The binder covers a stretch of a Lysobacter DUF6869 domain-containing protein where helices present a hydrophobic patch edged by aspartates, next to a surface of small side chains. Loops flank this area, one offering an asparagine and exposed backbone, others a tryptophan and a tyrosine.

Target sequence: MSASDPKRTWVKAMPDQQPPMAEIAGAYVAALRSGTNYSHARFDPIDCWLDDRWDDLWLLIQSVSDLPEEIDSLTLATVAAGPLESLLSKAPASYADQVLAAARRSPRLAKMLTGVWPSSIAPETWIRVVEFCRKVPHPIDGTYQY

The starting design is an 88-residue minibinder that meets this surface with four strands.

Starting sequence: MKFSFSKEIIEKFFSGDFKDLLKEEFNVGVAAIKEIYDFVKSFGKDVIRLEFRTFEKDGKEMLLVRVYQTKDGRVKSFDEIVPLENIK

Predicted starting complex, target first:
């Protein structure tokens, strides 16, 4: 092969090409807290929904739950009611399995899940979410009862 | 095209300045502006965030608005999608 193209070779072998999700999720949370615009070419929650890029949406949500800083209850509720509820209501049902499994290992994600509303979620999925949320020790503040 | 609005800008919607804002930011017509305004206004003063996106579906330009509303210490969201062809 006369293809000694360094670009082609390096692109395939570069593990450091993973997205900087802490910075991306941090910017998203900061925009929610400050009431300002958030835009990202790959990890915009609405674009992910509209483009059926559910793995990207799910990665963003997990990255919010993994941020090292404290996140206020209203911001977590906003992520729950927007991106997380979009995932649970609009994505293939297998994503609900992944969300529930991750929430067992993440107190922040478990808390976030308590902020999801039932109206657009398939009844079978909603039953599983409710059973999980009834056991969450630190739910999002509010009056909603399971 | 992507915009999100603070509570201050949302208050401009309820004061009636929304037409110029939507027309300038999204190049939308009077009918589409009215439909969006009526949708947002139906949620009252507890709206805390609006998110707007344009996209294409089946060859048509569309505008999505997502409304976030506080209720009893929690947040709910609601979506409305309208065709941009209503800009006539």
């Amino acid at each position: 092969m006369s293809a000694s193209d360094p670009k082609r070779t390096w692109v395939k072998a570069m593990p450091d090409q993973q997205p900087p999700m802490a910075e991306i999720a941090g910017a998203y949370v900061a925009a929610l807290r400050s009431g300002t615009n958030y835009s990202h070419a790959r990890f915009d929650p609405i674009d992910c929904w509209l483009d059926d890029r559910w793995d990207d949406l799910w990665l963003l949500i997990q990255s919010v739950s993994d941020l090292p800083e404290e996140i206020d209850s209203l911001t977590l509720a906003t992520v729950a009611a927007g991106p997380l509820e979009s995932l649970l209501s609009k994505a293939p049902a297998s994503y609900a399995d992944q969300v529930l499994a991750a929430a067992r290992r993440s107190p922040r994600l478990a808390k976030m899940l308590t902020g999801v509303w039932p109206s657009s979620i398939a009844p079978e999925t909603w039953i599983r979410v409710v059973e999980f949320c009834r056991k969450v020790p630190h739910p999002i503040d509010g009056t909603y009862q399971y | 095209m992507k915009f999100s609005f603070s509570k201050e800008i949302i208050e401009k919607f309820f004061s009636g300045d929304f037409k110029d804002l939507l027309k300038e930011e999204f190049n939308v017509g009077v009918a589409a502006i009215k439909e969006i305004y009526d949708f947002v206004k139906s949620f009252g003063k507890d709206v805390i965030r609006l998110e707007f996106r344009t996209f294409e579906k089946d060859g048509k330009e569309m505008l999505l608005v997502r409304v976030y509303q506080t209720k009893d210490g929690r947040v709910k969201s609601f979506d409305e999608i309208v065709p941009l062809e209503n800009i006539k």

All structures here are computed, as is every verdict on whether binding rises, falls or holds, and none is measured. Each round mutates the reference, meaning the best binder so far, and is compared with it.

## Round 1: I48A/E51Q/R53M

All three mutations sit on binder strand 2. I48 grazes target L74 and T78, E51 and R53 rest against target I46, and R53 forms a salt bridge with target D44.

Owing to I48A/E51Q/R53M, the complex is predicted to weaken sharply. The binder cannot be placed reliably, so there are no new contacts to read. Removing two charges beside the target's acidic edge may contribute, but no single mutation can be blamed.

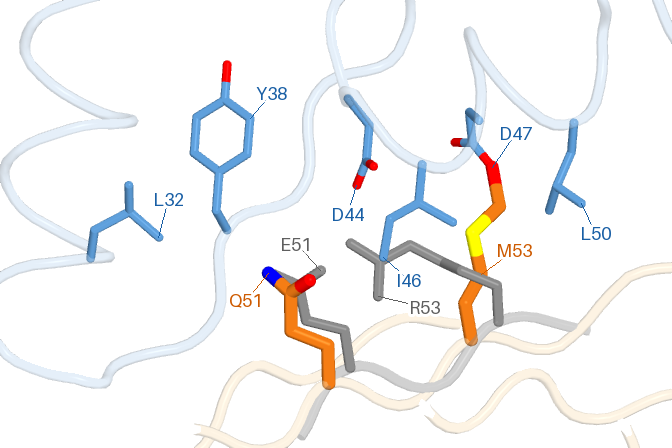
Binder R53M and E51Q near target D44, I46 and D47, with old side chains gray, new ones orange and target residues blue. These views use one predicted model apiece and draw its polar contacts as dashes; the text goes by what most predictions agree on, which may be fewer bonds.

## Round 2: R66A/D72A/G73H/D79Q

Binder R66 (strand 3) and D79 (strand 4) lie against target W49, and R66 hydrogen-bonds to target S86. In the binder's intervening loop, D72 bonds to target T143 and G73 skims target I140 and D141.

Taken together, these mutations hurt predicted binding. A66, A72 and Q79 make only glancing contacts, while H73 settles against target D141. Losing the hold on target W49 and S86 is a plausible cause.

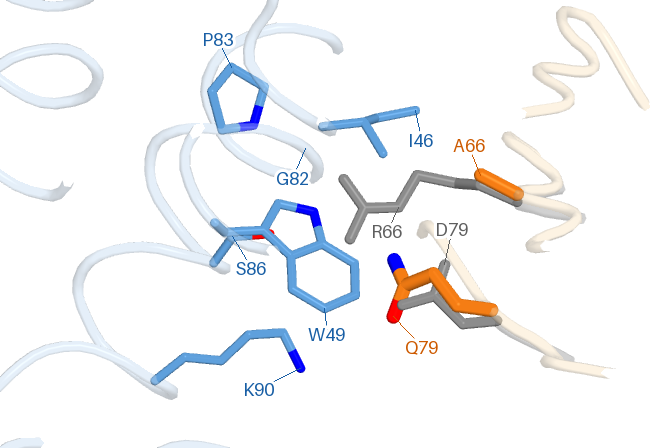
Binder R66A and D79Q near target I46, W49, S86 and K90.

## Round 3: F3E/F5L/D72N

On binder strand 1, F3 and F5 brush target N37 and G35 respectively. Binder D72 hydrogen-bonds to target T143.

The substitutions are roughly neutral for predicted affinity and are not kept. E3 and L5 lightly touch target N37, N72 only grazes target G142, and binder S6 loses its backbone bond to target G35. Neither lost hydrogen bond seems essential.

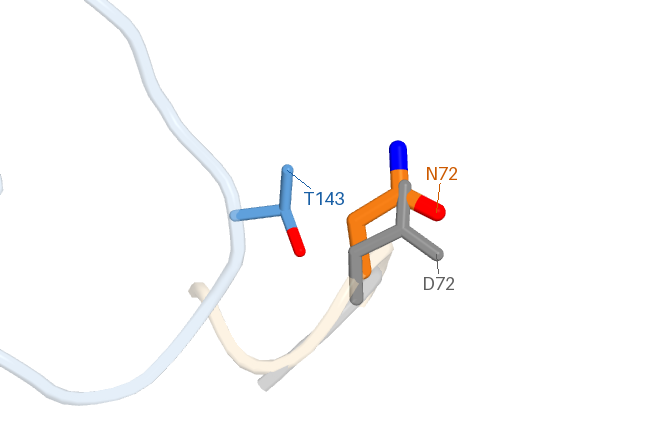
Binder D72N beside target T143.

## Round 4: K2L/S4Y/D72H

On strand 1, binder K2 forms a salt bridge with target D47 and S4 hydrogen-bonds to target N37. Binder D72 contacts target T143.

These three mutations leave modelled binding about as it is, and the reference stands. L2 now leans on target S39 and Y4 on target N37, while H72 skims target D141 and G142. New packing may offset the lost polar bonds, or those bonds may be worth little in competition with water.

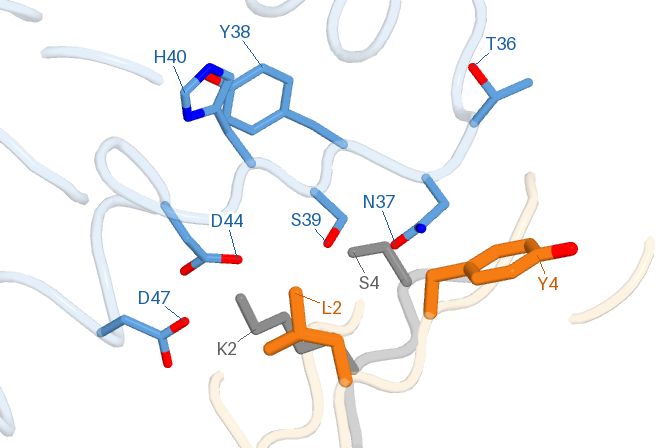
Binder K2L and S4Y near target N37, S39 and D47.

## Round 5: F5W/L64I/R66E/V75T

Binder F5 brushes target G35, L64 covers target I46, W49 and L50, and R66 engages target W49 and S86. On strand 4, binder V75 nestles among target A77, T78 and A81 and makes a backbone bond to target W117.

In this model, the set appears to leave the binder worse at binding. W5 and I64 keep their predecessors' contacts, but E66 shifts to target I46 and binder D79 leaves target W49. T75 retains only target A77 and the backbone bond. Both the charge reversal and a hydroxyl in valine's snug site could be costly.

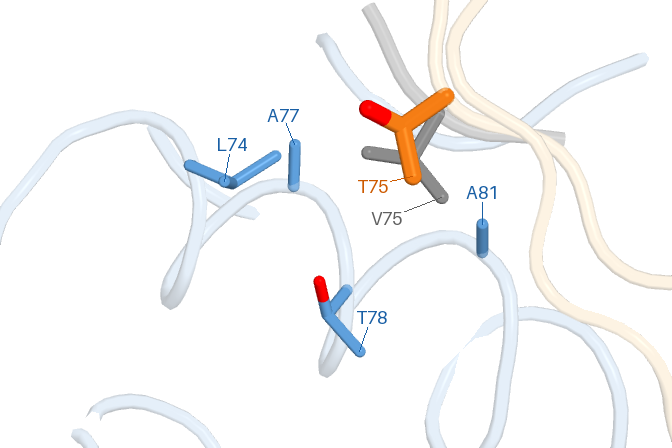
Binder V75T near target L74, A77, T78 and A81.

## Round 6: I10G/R49W/S77T

Binder I10, in helix 1, has no lasting target contact. R49, on strand 2, lies along target L32 and bonds to the backbone of target T36. S77, on strand 4, bonds to the backbone of target A81.

With these mutations, the complex is expected to hold about as before, and they are not adopted. W49 gives up the hydrogen bond but contacts target Y28 and L32, while T77 keeps its bond and adds packing against target A81. The extra nonpolar contact may compensate.

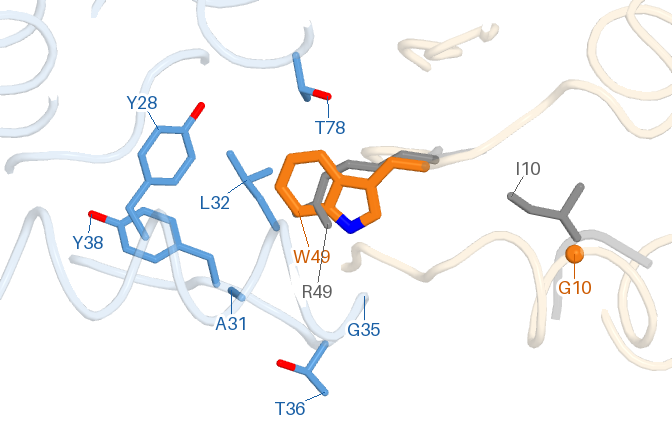
Binder R49W and I10G, shown with target Y28, L32 and T36.

## Round 7: S4A/I9E/V30E

Binder S4 hydrogen-bonds to target N37. I9 and V30, in binder helices 1 and 3, make no consistent contact with the target.

As for the outcome, this trio helps predicted binding and becomes the reference. A4 rests against target N37, E9 grazes target G35, and E30 stays off the interface. Binder R53 now also bonds to target N37 and the Y38 backbone. A better fit against that loop is possible, but the contacts do not show which mutation matters.

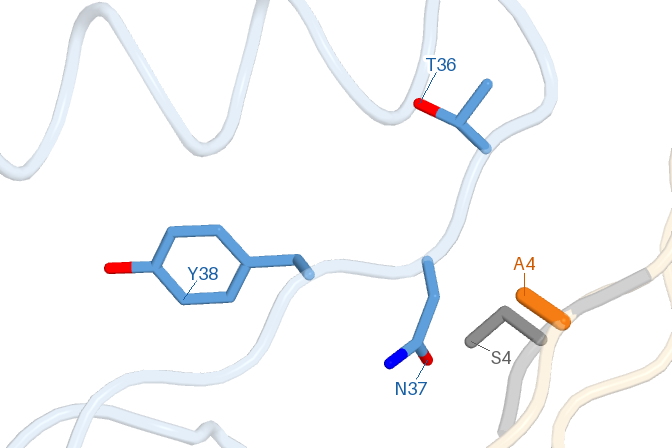
Binder S4A near target T36, N37 and Y38.

## Round 8: R49H/E51I/G73S

Binder R49 engages target L32 and T36, E51 lies against target I46, and G73 skims target I140 through G142.

The substitutions reduce predicted affinity. H49 keeps target L32 but loses the backbone bond, I51 still meets target I46, and S73 makes only light contacts. Binder K2 also loses its salt bridge to target D47, which pairs with binder R53 instead. Since round 6 tolerates losing R49's bond, removal of the E51 charge is a likelier suspect, though it is not isolated.

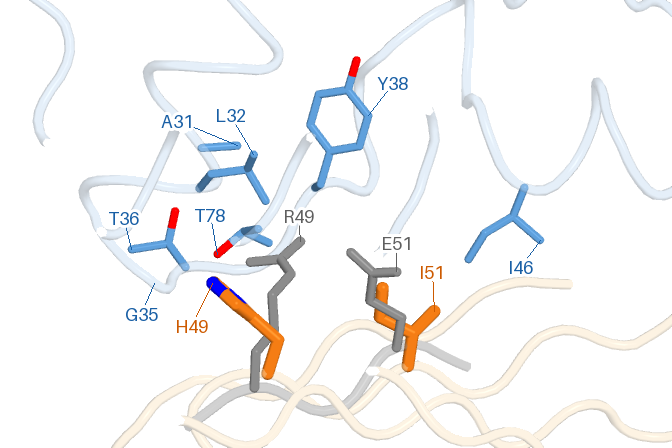
Binder R49H and E51I near target L32, T36 and I46.

## Round 9: E9A/R53G/F55R/L64Y

Binder E9 grazes target G35, and R53 reaches target N37, Y38, D44 and I46. Binder F55, on strand 2, sits against target L50, and L64 spans target I46, W49 and L50.

These changes in the binder leave computed binding much the same and are not carried forward. A9 and G53 lose contact, and Y64 keeps only target I46. R55, however, retains target L50 and forms salt bridges with target D47 and D51. One arginine may be standing in for another along the acidic edge.

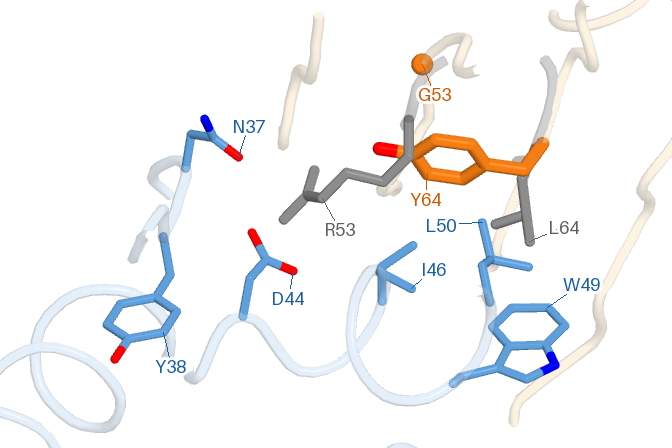
Binder L64Y and R53G near target D44, I46, W49 and L50.

## Round 10: F5L/S6M/R66K/R74M

Binder F5 and S6 adjoin target G35, and R66 holds target W49 and S86. On strand 4, binder R74 bonds to the backbone of target T114 and lies among target W117, G142 and Y144.

In this model, the mutant appears to be a poorer binder. L5 and M6 preserve the earlier contacts. M74 keeps the packing and adds target G115 but loses the hydrogen bond, while K66 only brushes its neighbours. This suggests that arginine's flat, hydrogen-bonding tip matters at one or both sites.

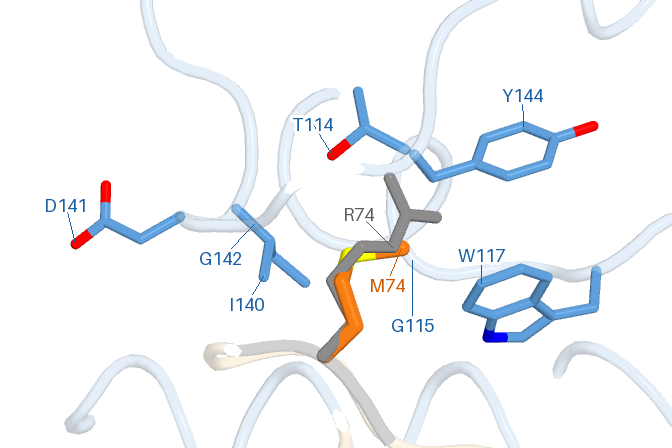
Binder R74M near target T114, G115, W117 and Y144.

## Round 11: A4Q/R74Y/D79L

Binder A4 touches target N37, R74 sits between target T114, W117, G142 and Y144, and D79 meets target W49.

Owing to these mutations, the modelled complex weakens. Q4 adds hydrogen bonds to target N37 and Y38, but Y74 loses target T114 and Y144. L79 stays on target W49 while binder R66 comes off it. As in round 10, disturbed contacts at binder positions 66 and 74 may explain the loss.

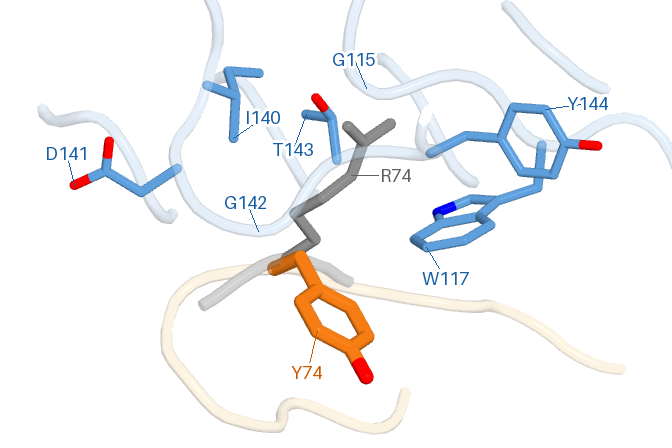
Binder R74Y near target W117, G142 and Y144.

## Round 12: I48E/L50D/Y68K/V75P

Binder I48 grazes target L74 and T78, while the binder's own L50, also on strand 2, has no steady partner on the target. Binder Y68, on strand 3, covers target T78 and G82, and V75 fits against target A77, T78 and A81.

This combination badly hurts predicted binding. The binder shifts position, with E48, D50 and K68 making no lasting contact and P75 losing target A81. Three new charges and a proline in the strands probably remove useful nonpolar surface and may destabilize the sheet itself.

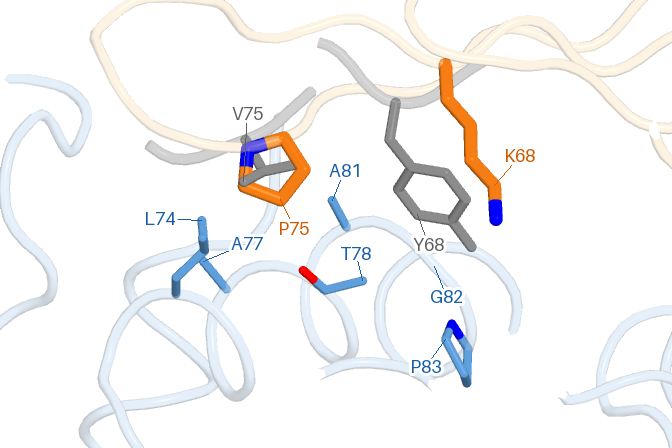
Binder V75P and Y68K near target A77, T78, A81 and G82.

## Round 13: F5N/E51K/D72Q

Binder E51 rests against target I46. F5 lightly touches target G35, and in this reference D72 only skims target D141 through T143.

The substitutions greatly reduce predicted affinity. N5 and Q72 remain peripheral, and K51 gains a salt bridge to target D44. Meanwhile binder K2 loses its bridge to target D47, and binder R53 its bond to target Y38. Another positive charge between binder R49 and R53 may upset more than the new pair repays.

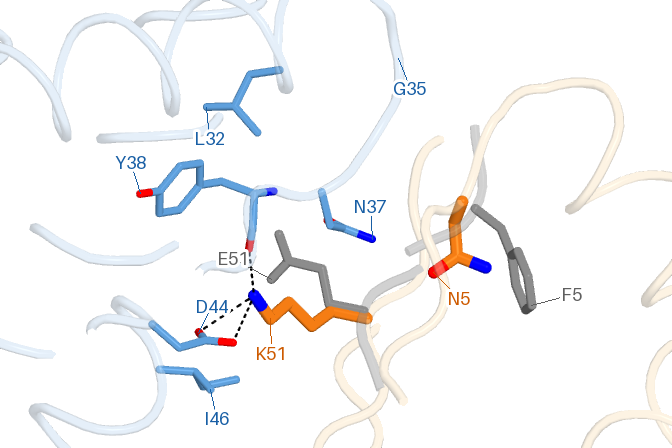
Binder E51K and F5N near target G35, N37, D44 and I46.

## Round 14: F3M/A4S/E51R

Binder F3 brushes target N37, A4 sits against that same residue, and E51 contacts target I46.

These mutations in the binder weaken computed binding severely. M3 stays marginal and S4 makes a backbone bond to target N37. R51 pairs with target D44, binder R53 switches from that aspartate to target D47, and binder L64 loses target W49. Together with round 13, this suggests that E51 helps organize the binder's nearby positive side chains.

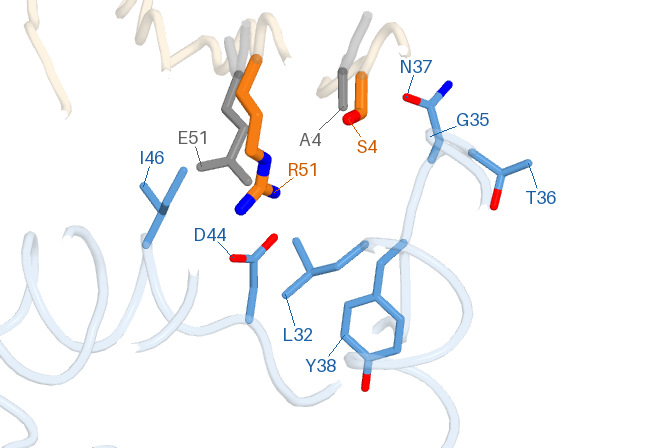
Binder A4S and E51R near target N37, Y38, D44 and I46.

## Round 15: F5L/K12E/F52L/D72N

Binder F5 grazes target G35, and D72 skims target D141 through T143. Binder K12 (helix 1) and F52 (strand 2) have no persistent target contact.

In this model, the set appears to leave the binder better at binding, and it becomes the reference. L5 and N72 still touch only lightly, and E12 and L52 stay off the interface, so the contacts do not explain the gain. F5L and D72N also occur in the neutral round 3, which hints at K12E or F52L, although the background differs.

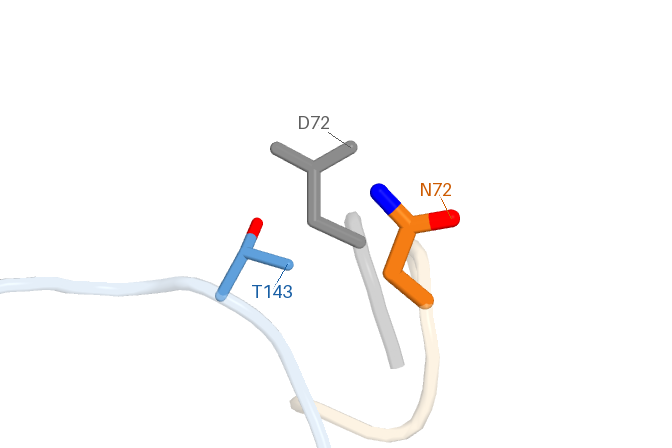
Binder D72N shown with target T143.

## Round 16: R49E/L64Q/Y68M/K76A

Binder R49 engages target L32 and T36, and L64 covers target I46, W49 and L50. Binder Y68 lies over target T78 and G82, and K76, on strand 4, runs along target W117.

Owing to these four mutations, the complex is expected to weaken greatly. No dependable arrangement emerges, so new contacts are unknown. Altering packing at four separate sites probably removes too much support at once.

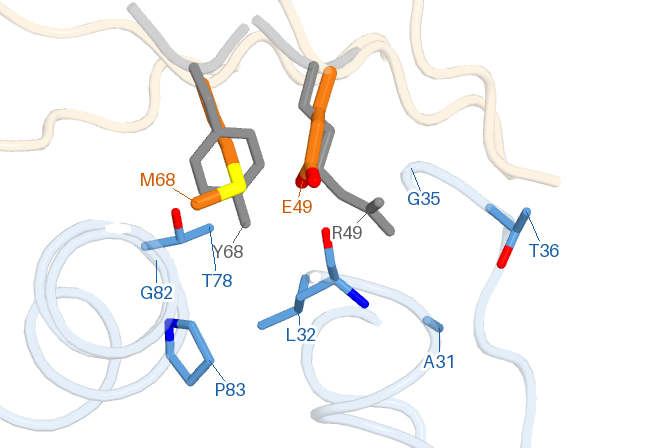
Binder R49E and Y68M, overlaid on the reference pose, near target L32, T36, T78 and G82.

## Round 17: A4S/R49P/D79A

Binder A4 contacts target N37, R49 meets target L32 and T36, and D79 leans on target W49.

The three together do serious harm to predicted binding, and the binder's placement is too uncertain to interpret. Proline is the leading suspect, since it lacks the backbone NH used in strand pairing and could distort strand 2. Trimming D79 may add to the cost.

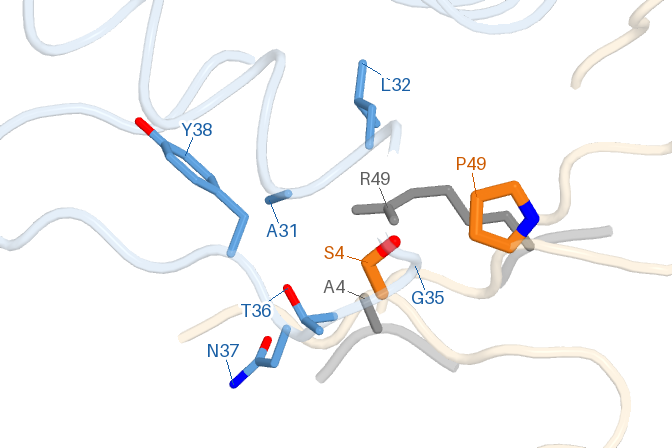
Binder R49P and A4S near target L32, T36 and N37.

## Round 18: A4G/R53E/F55I/S77K

Binder A4 touches target N37, and R53 bonds to target N37, Y38 and D44 while lying against target I46. Binder F55 meets target L50, and S77 bonds to the backbone of target A81.

The substitutions lower predicted affinity. E53 puts negative charge close to target D44 and D47, and binder L64 loses target W49 and L50. G4 makes a backbone bond to target N37, I55 keeps target L50, and K77 gains a salt bridge to target E85. Repulsion at the acidic edge and the lost packing probably outweigh those gains.

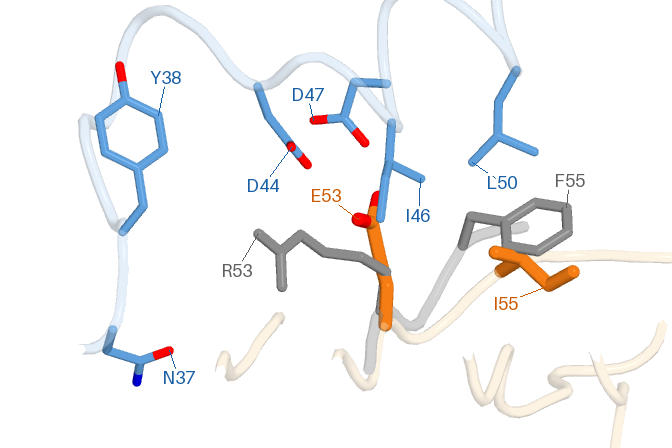
Binder R53E and F55I near target D44, I46, D47 and L50.

## What the target wants

The best design overall is the round 15 reference, which carries S4A/I9E/V30E and F5L/K12E/F52L/D72N. It is predicted to bind better than the start, with a confidently modelled interface.

Final sequence: MKFALSKEEIEEFFSGDFKDLLKEEFNVGEAAIKEIYDFVKSFGKDVIRLELRTFEKDGKEMLLVRVYQTKNGRVKSFDEIVPLENIK

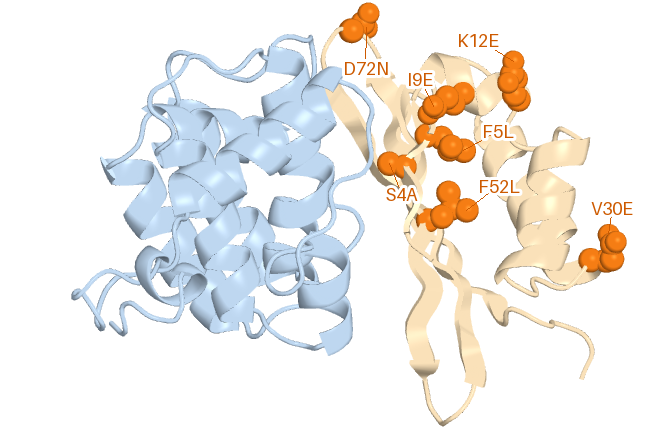
The whole final complex, with the target pale blue, the binder pale orange and side chains that differ from the start as orange spheres.

The predictions favor preserving the central contacts of strands 2 to 4, since both gains come from mutations at the rim or away from the target. Every round combines mutations, so the preference at each position remains an inference.

At the target's I46, W49 and L50 patch, they favor nonpolar bulk at binder position 64, with R66 and D79 against the tryptophan. The target's surface from A77 to G82 suits binder Y68 and V75, an aromatic ring and a compact hydrophobe, with binder I48 on nearby target L74. Binder position 74 does best as arginine, which can both lie against target W117 and bond to the target's T114 backbone.

Target D44 and D47 appear to want a positive partner, supplied by binder R53 or perhaps an arginine at 55, while binder position 51 does best as glutamate. Binder position 49 suits a large side chain against target L32, either arginine or tryptophan, and positions 4, 5 and 72 allow more freedom.

The predictions disfavor positive charge at binder position 51, negative charge at 49, 53 or 66, and proline within the strands. A new salt bridge is not enough on its own, as several variants gain one, disturb established contacts and are predicted to bind worse.